# Side-chain substitutions in a nanobody directed at a DUF2089 domain

The starting design is a 124-residue nanobody (VHH) modelled against a mainly helical face of a DUF2089 domain-containing protein from the Bacteroidota/Chlorobiota group. All structures and binding effects here come from computational predictions of the complex, not from measurement.

Target sequence: MSEMEKRDSVLPVKCPSCNSGLVIKSLFCKNCETTVTGLYELPKILLLEKDELDFIHSFVKNSGSLKEMAKEMKLSYPTVRNYLNDLIEKLNQMENEHK

Starting nanobody: QVQLVESGGGLVQAGGSLRLSCAASRRTDDEYVMAWFRQAPGKEREFVAKIYWAIPFPTYGDSVKGRFTISRDKGKNTVYLQMDSLKPEDTAVYYCAARSADPRLNSPENVEYWGQGTQVTVSS

The two are predicted to dock like this:
């Protein structure tokens, strides 16, 4: 089982065969066609779902203001705070799963 | 006041799949979190999965992570639980649950509304 992933649409982070975390072996420069080969870990934050990443992006753009996030999302402050806490917990769990 | 009605339970062989549905009687407020809990015979109700109604931001219990997927359809006022790679230990009555997101919906005592439950039986 494997599905052909669309070009330039979604970065794969898990192996489609065994569901293990992927690493980066090769990077390609489109300008000069240099290939950089190594064994590079994906940053943990890339393992989050798109909606989770969008939340973080907005949270940083709002200078960490949960009040501003609540206004943008049209949700109460406690709801947005719980959302952030659940996300923090998920990030902590991802950190521990690699130890 | 919200009433929750589960459906989709049944008997399935180990390794199989089932999809549970939970229909809400009224449009759920965007402030709500929807969840699934389960209760095996002789055990306490256990958190399975939750999803924020406004944003499809799922959280899973450790025993089901990677095998179960929670989703929702706001237009149908319905939350779903796709259960794959089922094991005999997944046998339980599955309950739909809802609460406003304050406090967090991680344990049965924080549930505001319960469904009646649907039986899932996984045979070995």
């Amino acid at each position: 089982m494997s599905e052909m992933e669309k070009r330039d649409s979604v970065l794969p982070v898990k192996c489609p065969s065994c569901n293990s975390g992927l690493v980066i072996k090769s990077l390609f420069c489109k300008n000069c066609e240099t290939t950089v080969t190594g064994l590079y870990e994906l940053p943990k934050i890339l393992l989050l779902e798109k909606d989770e990443l969008d939340f973080i992006h907005s949270f940083v753009k709002n200078s960490g203001s949960l009040k501003e996030m609540a206004k943008e999302m049209k949700l109460s402050y406690p709801t947005v705070r719980n959302y952030l806490n659940d996300l923090i917990e998920k990030l902590n769990q991802m950190e521990n799963e690699h130890k | 006041q919200v009433q929750l009605v589960e459906s989709g339970g049944g008997l399935v062989q180990a390794g199989g799949s089932l999809r549970l549905s939970c229909a809400a009687s009224r449009r759920t407020d965007d402030e709500y979190v929807m969840a699934w809990f389960r209760q095996a015979p002789g055990k306490e109700r256990e958190f399975v999965a939750k999803i924020y109604w406004a944003i499809p931001f799922p959280t899973y219990g450790d025993s089901v992570k990677g095998r179960f997927t929670i989703s929702r359809d706001k237009g149908k006022n319905t939350v779903y639980l796709q259960m794959d790679s089922l094991k005999p230990e997944d046998t339980a009555v599955y309950y739909c649950a809802a609460r406003s997101a304050d406090p967090r919906l991680n344990s049965p005592e924080n549930v505001e509304y319960w469904g009646q439950g649907t039986q899932v039986t996984v045979s070995s």

Residues are numbered sequentially along each chain, without an antibody numbering scheme. All three binding loops of the nanobody take part. In CDR1, Glu31 hydrogen-bonds to the target's Ser76 and Thr79. In CDR2, Lys50 and Tyr52 converge on the target's Asp86, while Ala54, Ile55 and Phe57 cover a largely hydrophobic patch that includes its Met73, Leu75, Tyr83 and Leu87. In CDR3, Ala101 and Asp102 lie against the target's Thr79 and Pro78, and Arg104 forms salt bridges with its Asp86 and Glu89.

Every substitution is made in the nanobody, and each design is built on and compared with the best design so far.

## 1. Phe57Tyr + Thr59Ile

Both substitutions fall in CDR2, where Phe57 rests against the target's Glu52, Tyr83 and Leu87, and Thr59 grazes its Asp86. The pair is expected to reduce affinity, and the complex cannot be modelled reliably. A tyrosine hydroxyl may be hard to bury in this patch, although isoleucine could also be responsible.

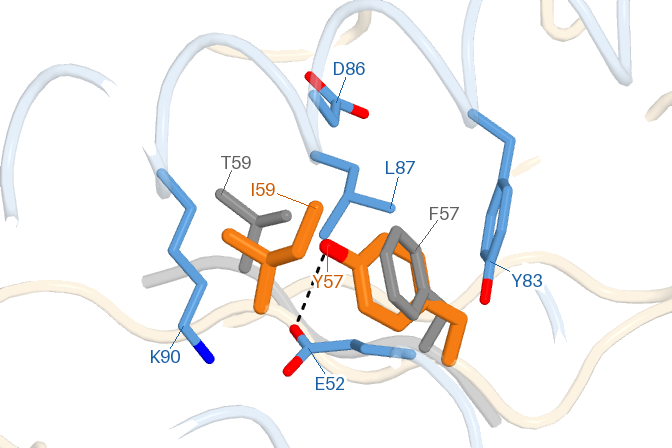
Phe57Tyr + Thr59Ile near the target's Glu52, Tyr83, Asp86 and Leu87, with old side chains gray, new ones orange and target residues blue. These views use one predicted model apiece and draw its polar contacts as dashes; the discussion ignores those that don't recur across predictions.

## 2. Lys50Glu + Tyr52Arg

Lys50 forms a salt bridge with the target's Asp86, while Tyr52 hydrogen-bonds to Asp86 and the Asn82 backbone and leans on Tyr83. Replacing both is expected to reduce affinity. No dependable binding mode emerges, plausibly because Glu50 puts a negative charge beside Asp86 and arginine cannot reproduce the fit of a ring.

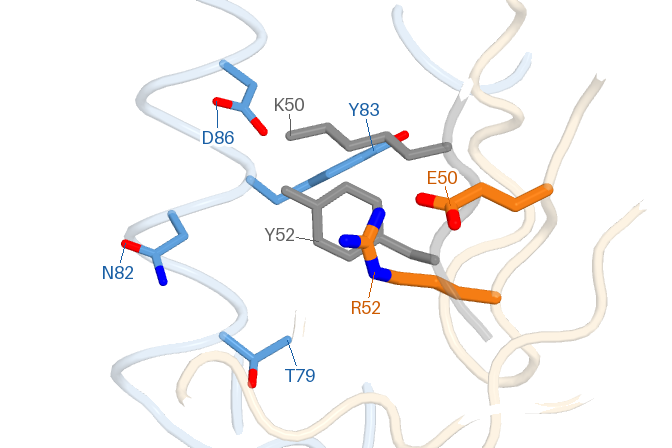
Lys50Glu + Tyr52Arg beside the target's Asn82, Tyr83 and Asp86.

## 3. Glu31Pro + Phe57Thr

This design alters the CDR1 glutamate bonded to the target's Ser76 and Thr79, together with the CDR2 ring covering its Tyr83 and Leu87. Reduced affinity is expected, and the nanobody's placement becomes uncertain. Proline has no side-chain hydrogen-bond acceptor and threonine offers little hydrophobic surface, so either change could explain the loss.

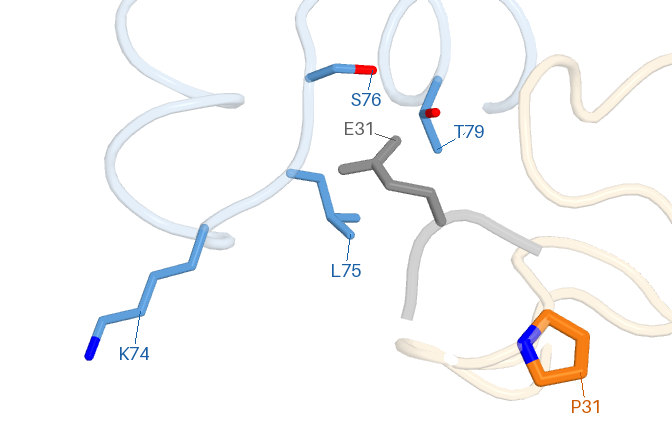
Glu31Pro, laid onto the earlier design's pose, near the target's Leu75, Ser76 and Thr79.

## 4. Ala101Gly + Asp102Ser

In CDR3, Ala101 touches the target's Thr79 and bonds through its backbone to Asn82, while Asp102 lies against Pro78. Shortening both is expected to enhance affinity, and the pair is carried forward. Gly101 keeps the backbone bond, Ser102 only skims the surface, and Arg104 gains contact with the target's Asn85. Smaller residues probably let the loop settle more comfortably against the helix.

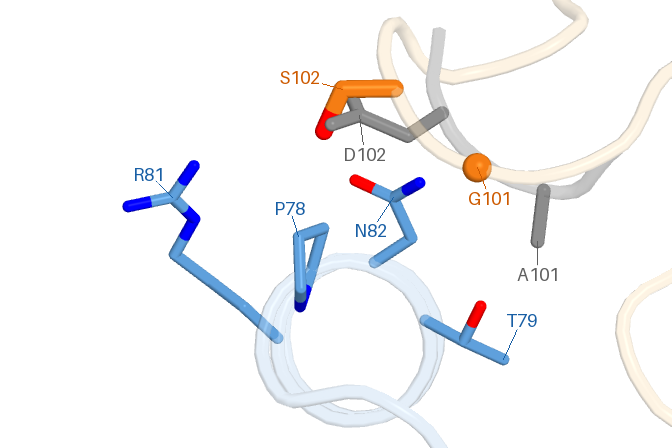
Ala101Gly + Asp102Ser beside the target's Pro78, Thr79, Arg81 and Asn82.

## 5. Tyr52His + Pro103Lys

Tyr52 spans the target's Asn82, Tyr83 and Asp86, whereas Pro103 in CDR3 only brushes Asn82. Together the substitutions are expected to enhance affinity greatly, and both are retained.

His52 keeps the Tyr83 contact and the Asp86 hydrogen bond, and Lys103 still makes little contact. The gains lie elsewhere: Glu31 settles against the target's Thr79, the Ile55 backbone bonds to its Tyr83, and Phe57 reaches its Phe55. A smaller ring at 52, a more flexible backbone at 103, or both may allow closer seating.

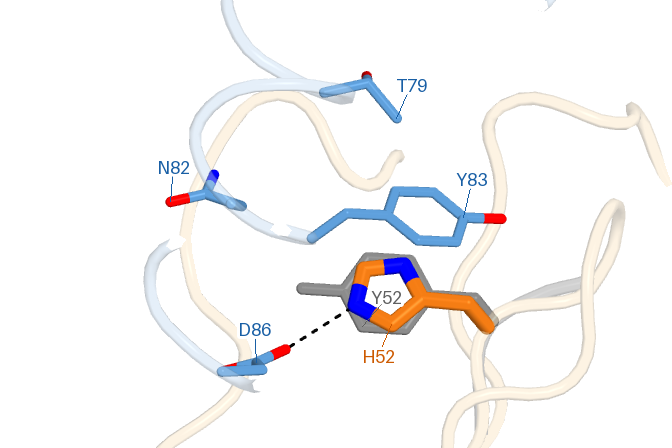
Tyr52His among the target's Thr79, Asn82, Tyr83 and Asp86.

## 6. Ile55Leu + Phe57Gly

Ile55 now contacts the target's Asp51, Met73 and Tyr83, and Phe57 its Asp51, Glu52, Phe55, Tyr83 and Leu87. Exchanging both is expected to reduce affinity sharply. Leu55 remains on the patch but loses the backbone bond to Tyr83, and Gly57 scarcely reaches Glu52. The nanobody's Pro56 gains contacts, but these probably cannot replace a whole buried ring.

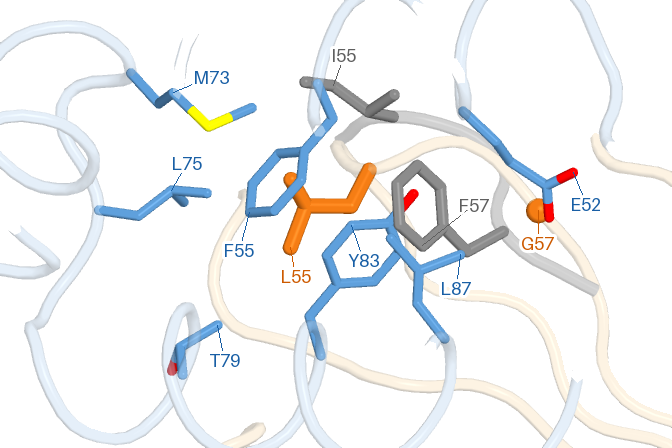
Ile55Leu + Phe57Gly beside the target's Phe55, Met73, Tyr83 and Leu87.

## 7. Ile55Val + Ser102Asn

Here the isoleucine over the target's Met73 and Tyr83 is shortened, and Ser102, whose backbone bonds to its Thr79, is enlarged. Affinity is expected to stay about the same, so neither substitution is kept. Val55 loses Met73 but preserves the Tyr83 backbone bond, and the Asn102 backbone bonds to Asn82 instead. Valine shares isoleucine's β-branching, which may maintain the loop's shape.

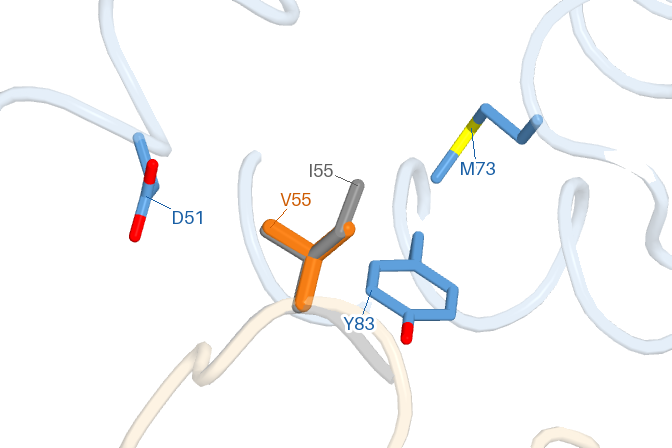
Ile55Val with the target's Asp51, Met73 and Tyr83.

## 8. Pro58Ala + Leu105Asn

Pro58 in CDR2 lightly touches the target's Glu52, and Leu105 in CDR3 has no persistent partner. This design is expected to enhance affinity and becomes the best design so far. Neither new residue contacts the target consistently, although the Lys103 backbone gains a hydrogen bond to its Asn82. Direct contacts do not explain the benefit, which may come from altered loop conformations.

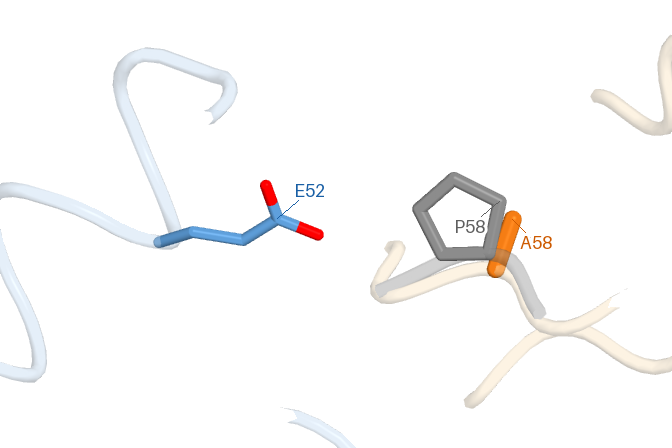
Pro58Ala near the target's Glu52.

## 9. Phe57Leu + Gly101Lys

Phe57 fills the patch around the target's Phe55, Tyr83 and Leu87, while Gly101 contributes a backbone bond to its Asn82. With leucine and lysine in their places, a large reduction in affinity is expected. The model gives no trustworthy arrangement. Leucine lacks the ring's breadth, and lysine probably crowds a close approach to the helix.

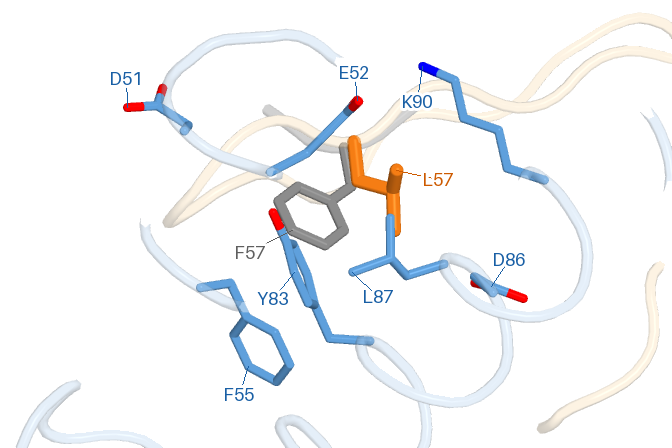
Phe57Leu beside the target's Phe55, Tyr83 and Leu87.

## 10. Phe57Ile + Gly101Glu

The same ring and the same Asn82-bonded glycine now become isoleucine and glutamate. These changes are expected to reduce affinity. Ile57 misses the target's Asp51 and Phe55. Glu101 adds a hydrogen bond to Asn82 and contact with Thr79, but the nanobody's Glu31 loses its packing against Thr79 and Ser102 its bond to it. A side chain at 101 seems to displace existing interactions.

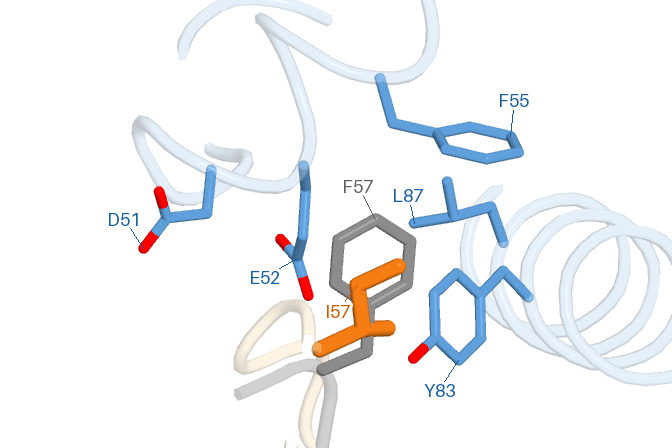
Phe57Ile among the target's Asp51, Glu52, Phe55, Tyr83 and Leu87.

## 11. Phe57Leu + Ser102Leu

Leucine replaces both Phe57, on the hydrophobic patch, and Ser102, whose backbone now bonds to the target's Thr79 and Asn82. The expected result is reduced affinity. Leu57 falls short of the target's Asp51 and Phe55, Leu102 trades the Thr79 bond for contact with Pro78, and Ile55 loses its backbone bond. The setback is milder than in design 9, suggesting that Lys101 is more disruptive than Leu102.

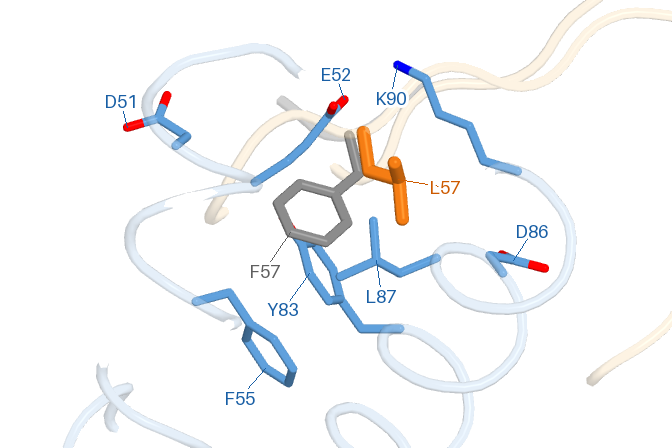
Phe57Leu near the target's Glu52, Tyr83, Asp86 and Leu87.

## 12. Glu31Asn + Lys50Tyr

Glu31 lies along the target's Leu75, Ser76 and Thr79, hydrogen-bonding to the last two, and Lys50 pairs with its Asp86. Neutralizing both is expected to reduce affinity severely, and no binding geometry can be assigned with confidence. Asparagine may be too short for glutamate's hydrogen bonds, and tyrosine cannot form the salt bridge.

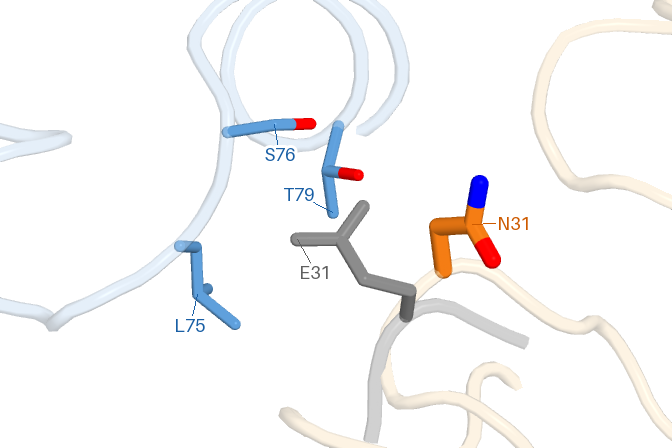
Glu31Asn beside the target's Leu75, Ser76 and Thr79.

## 13. Glu31Leu + Ile55Phe

Leucine takes the place of the glutamate bonded to the target's Ser76 and Thr79, and phenylalanine that of the isoleucine against its Met73 and Tyr83. Affinity is expected to be greatly reduced. The docking is unresolved, but leucine's side chain cannot hydrogen-bond, and a rigid ring may not fit at 55.

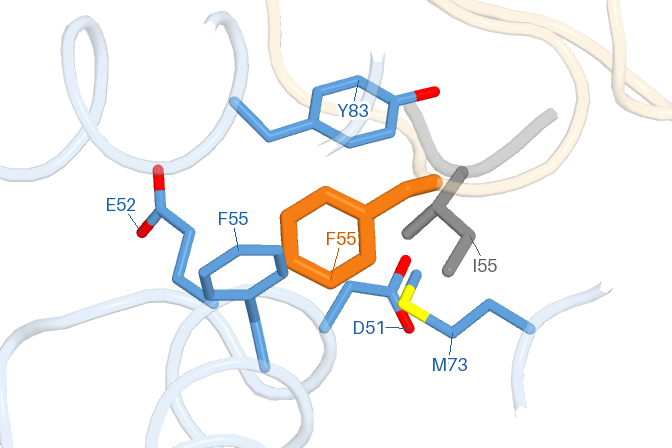
Ile55Phe near the target's Asp51, Phe55, Met73 and Tyr83.

## 14. Phe57Arg + Ser102Pro

Phe57 borders the target's acidic Asp51 and Glu52 as well as its hydrophobic residues, and the Ser102 backbone bonds to Thr79 and Asn82. This pair is expected to reduce affinity substantially, leaving no credible model of the complex. Despite the nearby acids, arginine probably suits the patch poorly, while proline removes a backbone hydrogen-bond donor.

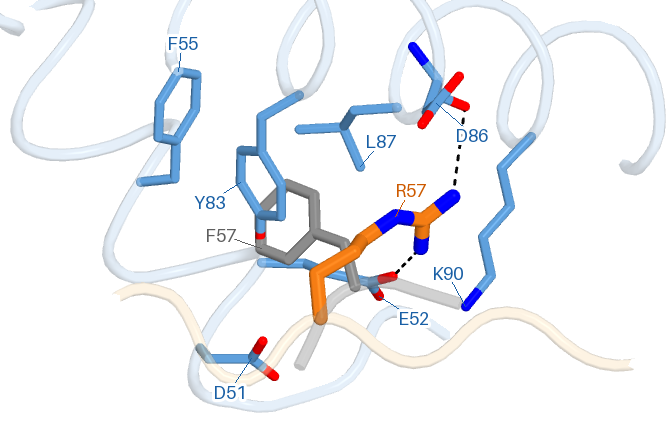
Phe57Arg among the target's Asp51, Glu52, Phe55, Tyr83 and Leu87.

## 15. Phe57Met + Gly101Thr

Methionine replaces the ring over the target's Tyr83 and Leu87, and threonine the glycine bonded to its Asn82. A steep reduction in affinity is expected. Met57 misses the target's Asp51 and Phe55, and Ile55 loses its backbone bond. Thr101 hydrogen-bonds to Thr79, apparently at the expense of the packing that Glu31 and the bond that Ser102 make there.

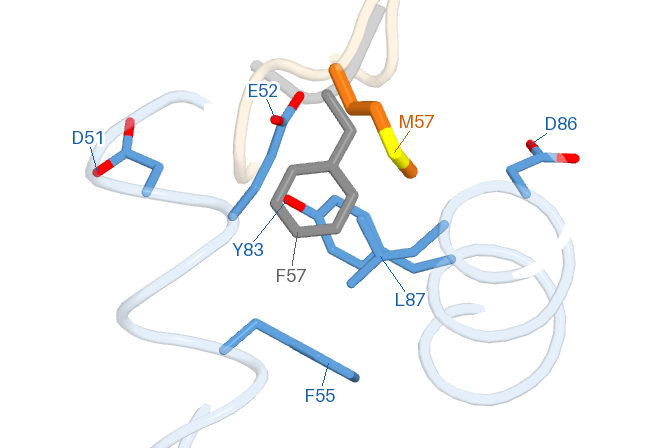
Phe57Met beside the target's Glu52, Tyr83, Asp86 and Leu87.

## 16. Ile55Met + Gly101Ser

Ile55 contacts the target's Asp51, Met73 and Tyr83, and Gly101 meets its Asn82 through the backbone. Lengthening both is expected to reduce affinity. Met55 preserves isoleucine's contacts and adds the target's Phe55. Ser101 presses against Thr79, where Glu31 and Ser102 suffer the same losses as in designs 10 and 15. That recurrence points to position 101 as the likelier cause.

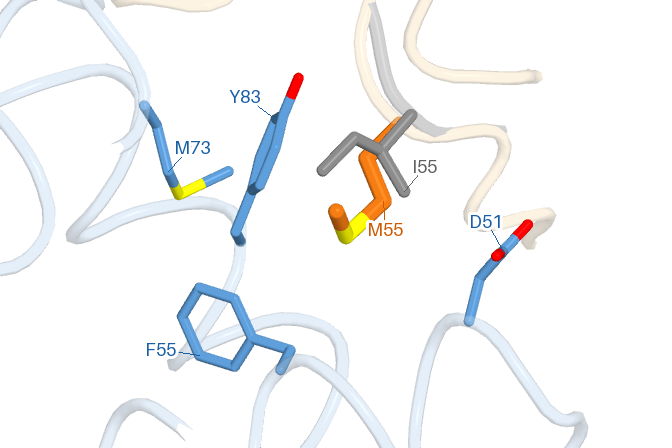
Ile55Met with the target's Asp51, Phe55, Met73 and Tyr83.

## 17. His52Tyr + Phe57Pro

His52, which touches the target's Asn82 and Tyr83 and bonds to Asp86, reverts to tyrosine, while Phe57 on the hydrophobic patch becomes proline. The combination is expected to reduce affinity markedly. Tyr52 recovers its bond to the Asn82 backbone, but Pro57 reaches only Glu52 and Tyr83, and Ile55 loses its Asp51 contact and backbone bond. Poorer coverage of the patch probably outweighs tyrosine's extra bond.

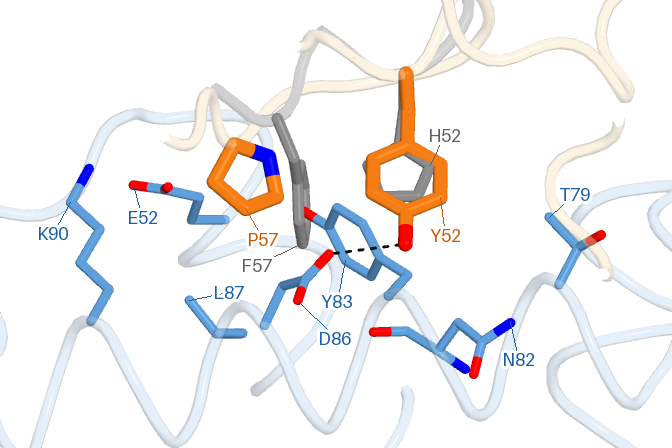
His52Tyr + Phe57Pro near the target's Glu52, Asn82, Tyr83 and Asp86.

## 18. Ile55Phe + Lys103Pro

Ile55 sits against the target's Met73 and Tyr83, and the Lys103 backbone bonds to its Asn82. Introducing phenylalanine and restoring proline is expected to reduce affinity heavily. As in design 13, the other with this ring at 55, the complex is poorly defined. Steric crowding is plausible, and proline may also stiffen CDR3 unfavorably.

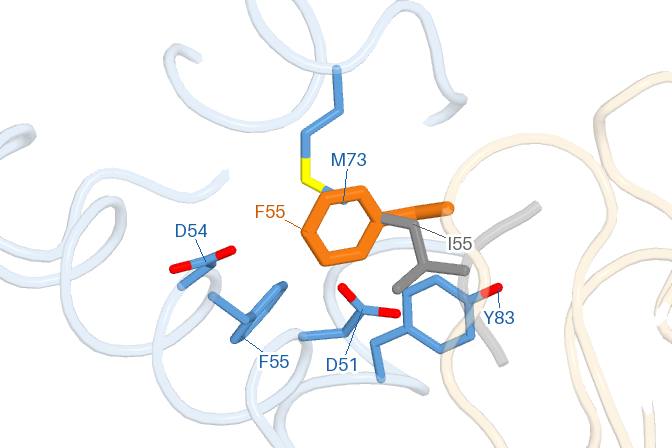
Ile55Phe beside the target's Asp51, Phe55, Met73 and Tyr83.

## The best design and what the target favors

Design 8 is the best overall, carrying Tyr52His + Pro58Ala + Ala101Gly + Asp102Ser + Pro103Lys + Leu105Asn. It is expected to have much higher affinity than the starting design, although its modelled interface is only moderately certain.

Final nanobody: QVQLVESGGGLVQAGGSLRLSCAASRRTDDEYVMAWFRQAPGKEREFVAKIHWAIPFATYGDSVKGRFTISRDKGKNTVYLQMDSLKPEDTAVYYCAARSGSKRNNSPENVEYWGQGTQVTVSS

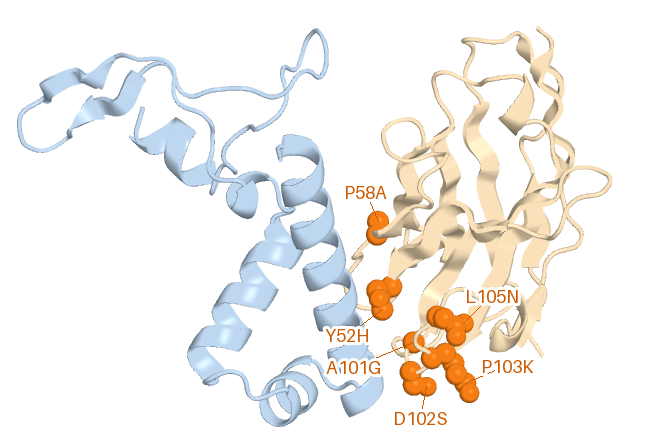
The whole final complex, with the target pale blue, the nanobody pale orange and side chains that differ from the start as orange spheres.

Because substitutions came in pairs, preferences at single positions remain inferences. On the target's hydrophobic patch, the predictions favor phenylalanine at nanobody position 57 and a β-branched aliphatic residue, isoleucine or perhaps valine, at 55. Around this patch they favor Glu31 for the target's Ser76 and Thr79, and Lys50 and the compact His52 for its Asp86. Arg104, never varied, supplies further salt bridges to Asp86 and Glu89.

Along the target's Thr79 and Asn82, the predictions favor backbone hydrogen bonding, with glycine at nanobody position 101, a small polar residue at 102 and lysine over proline at 103. They argue against replacing Phe57, placing an aromatic ring at 55, giving up the charges at 31 and 50, or adding any side chain at 101, even one that makes new contacts.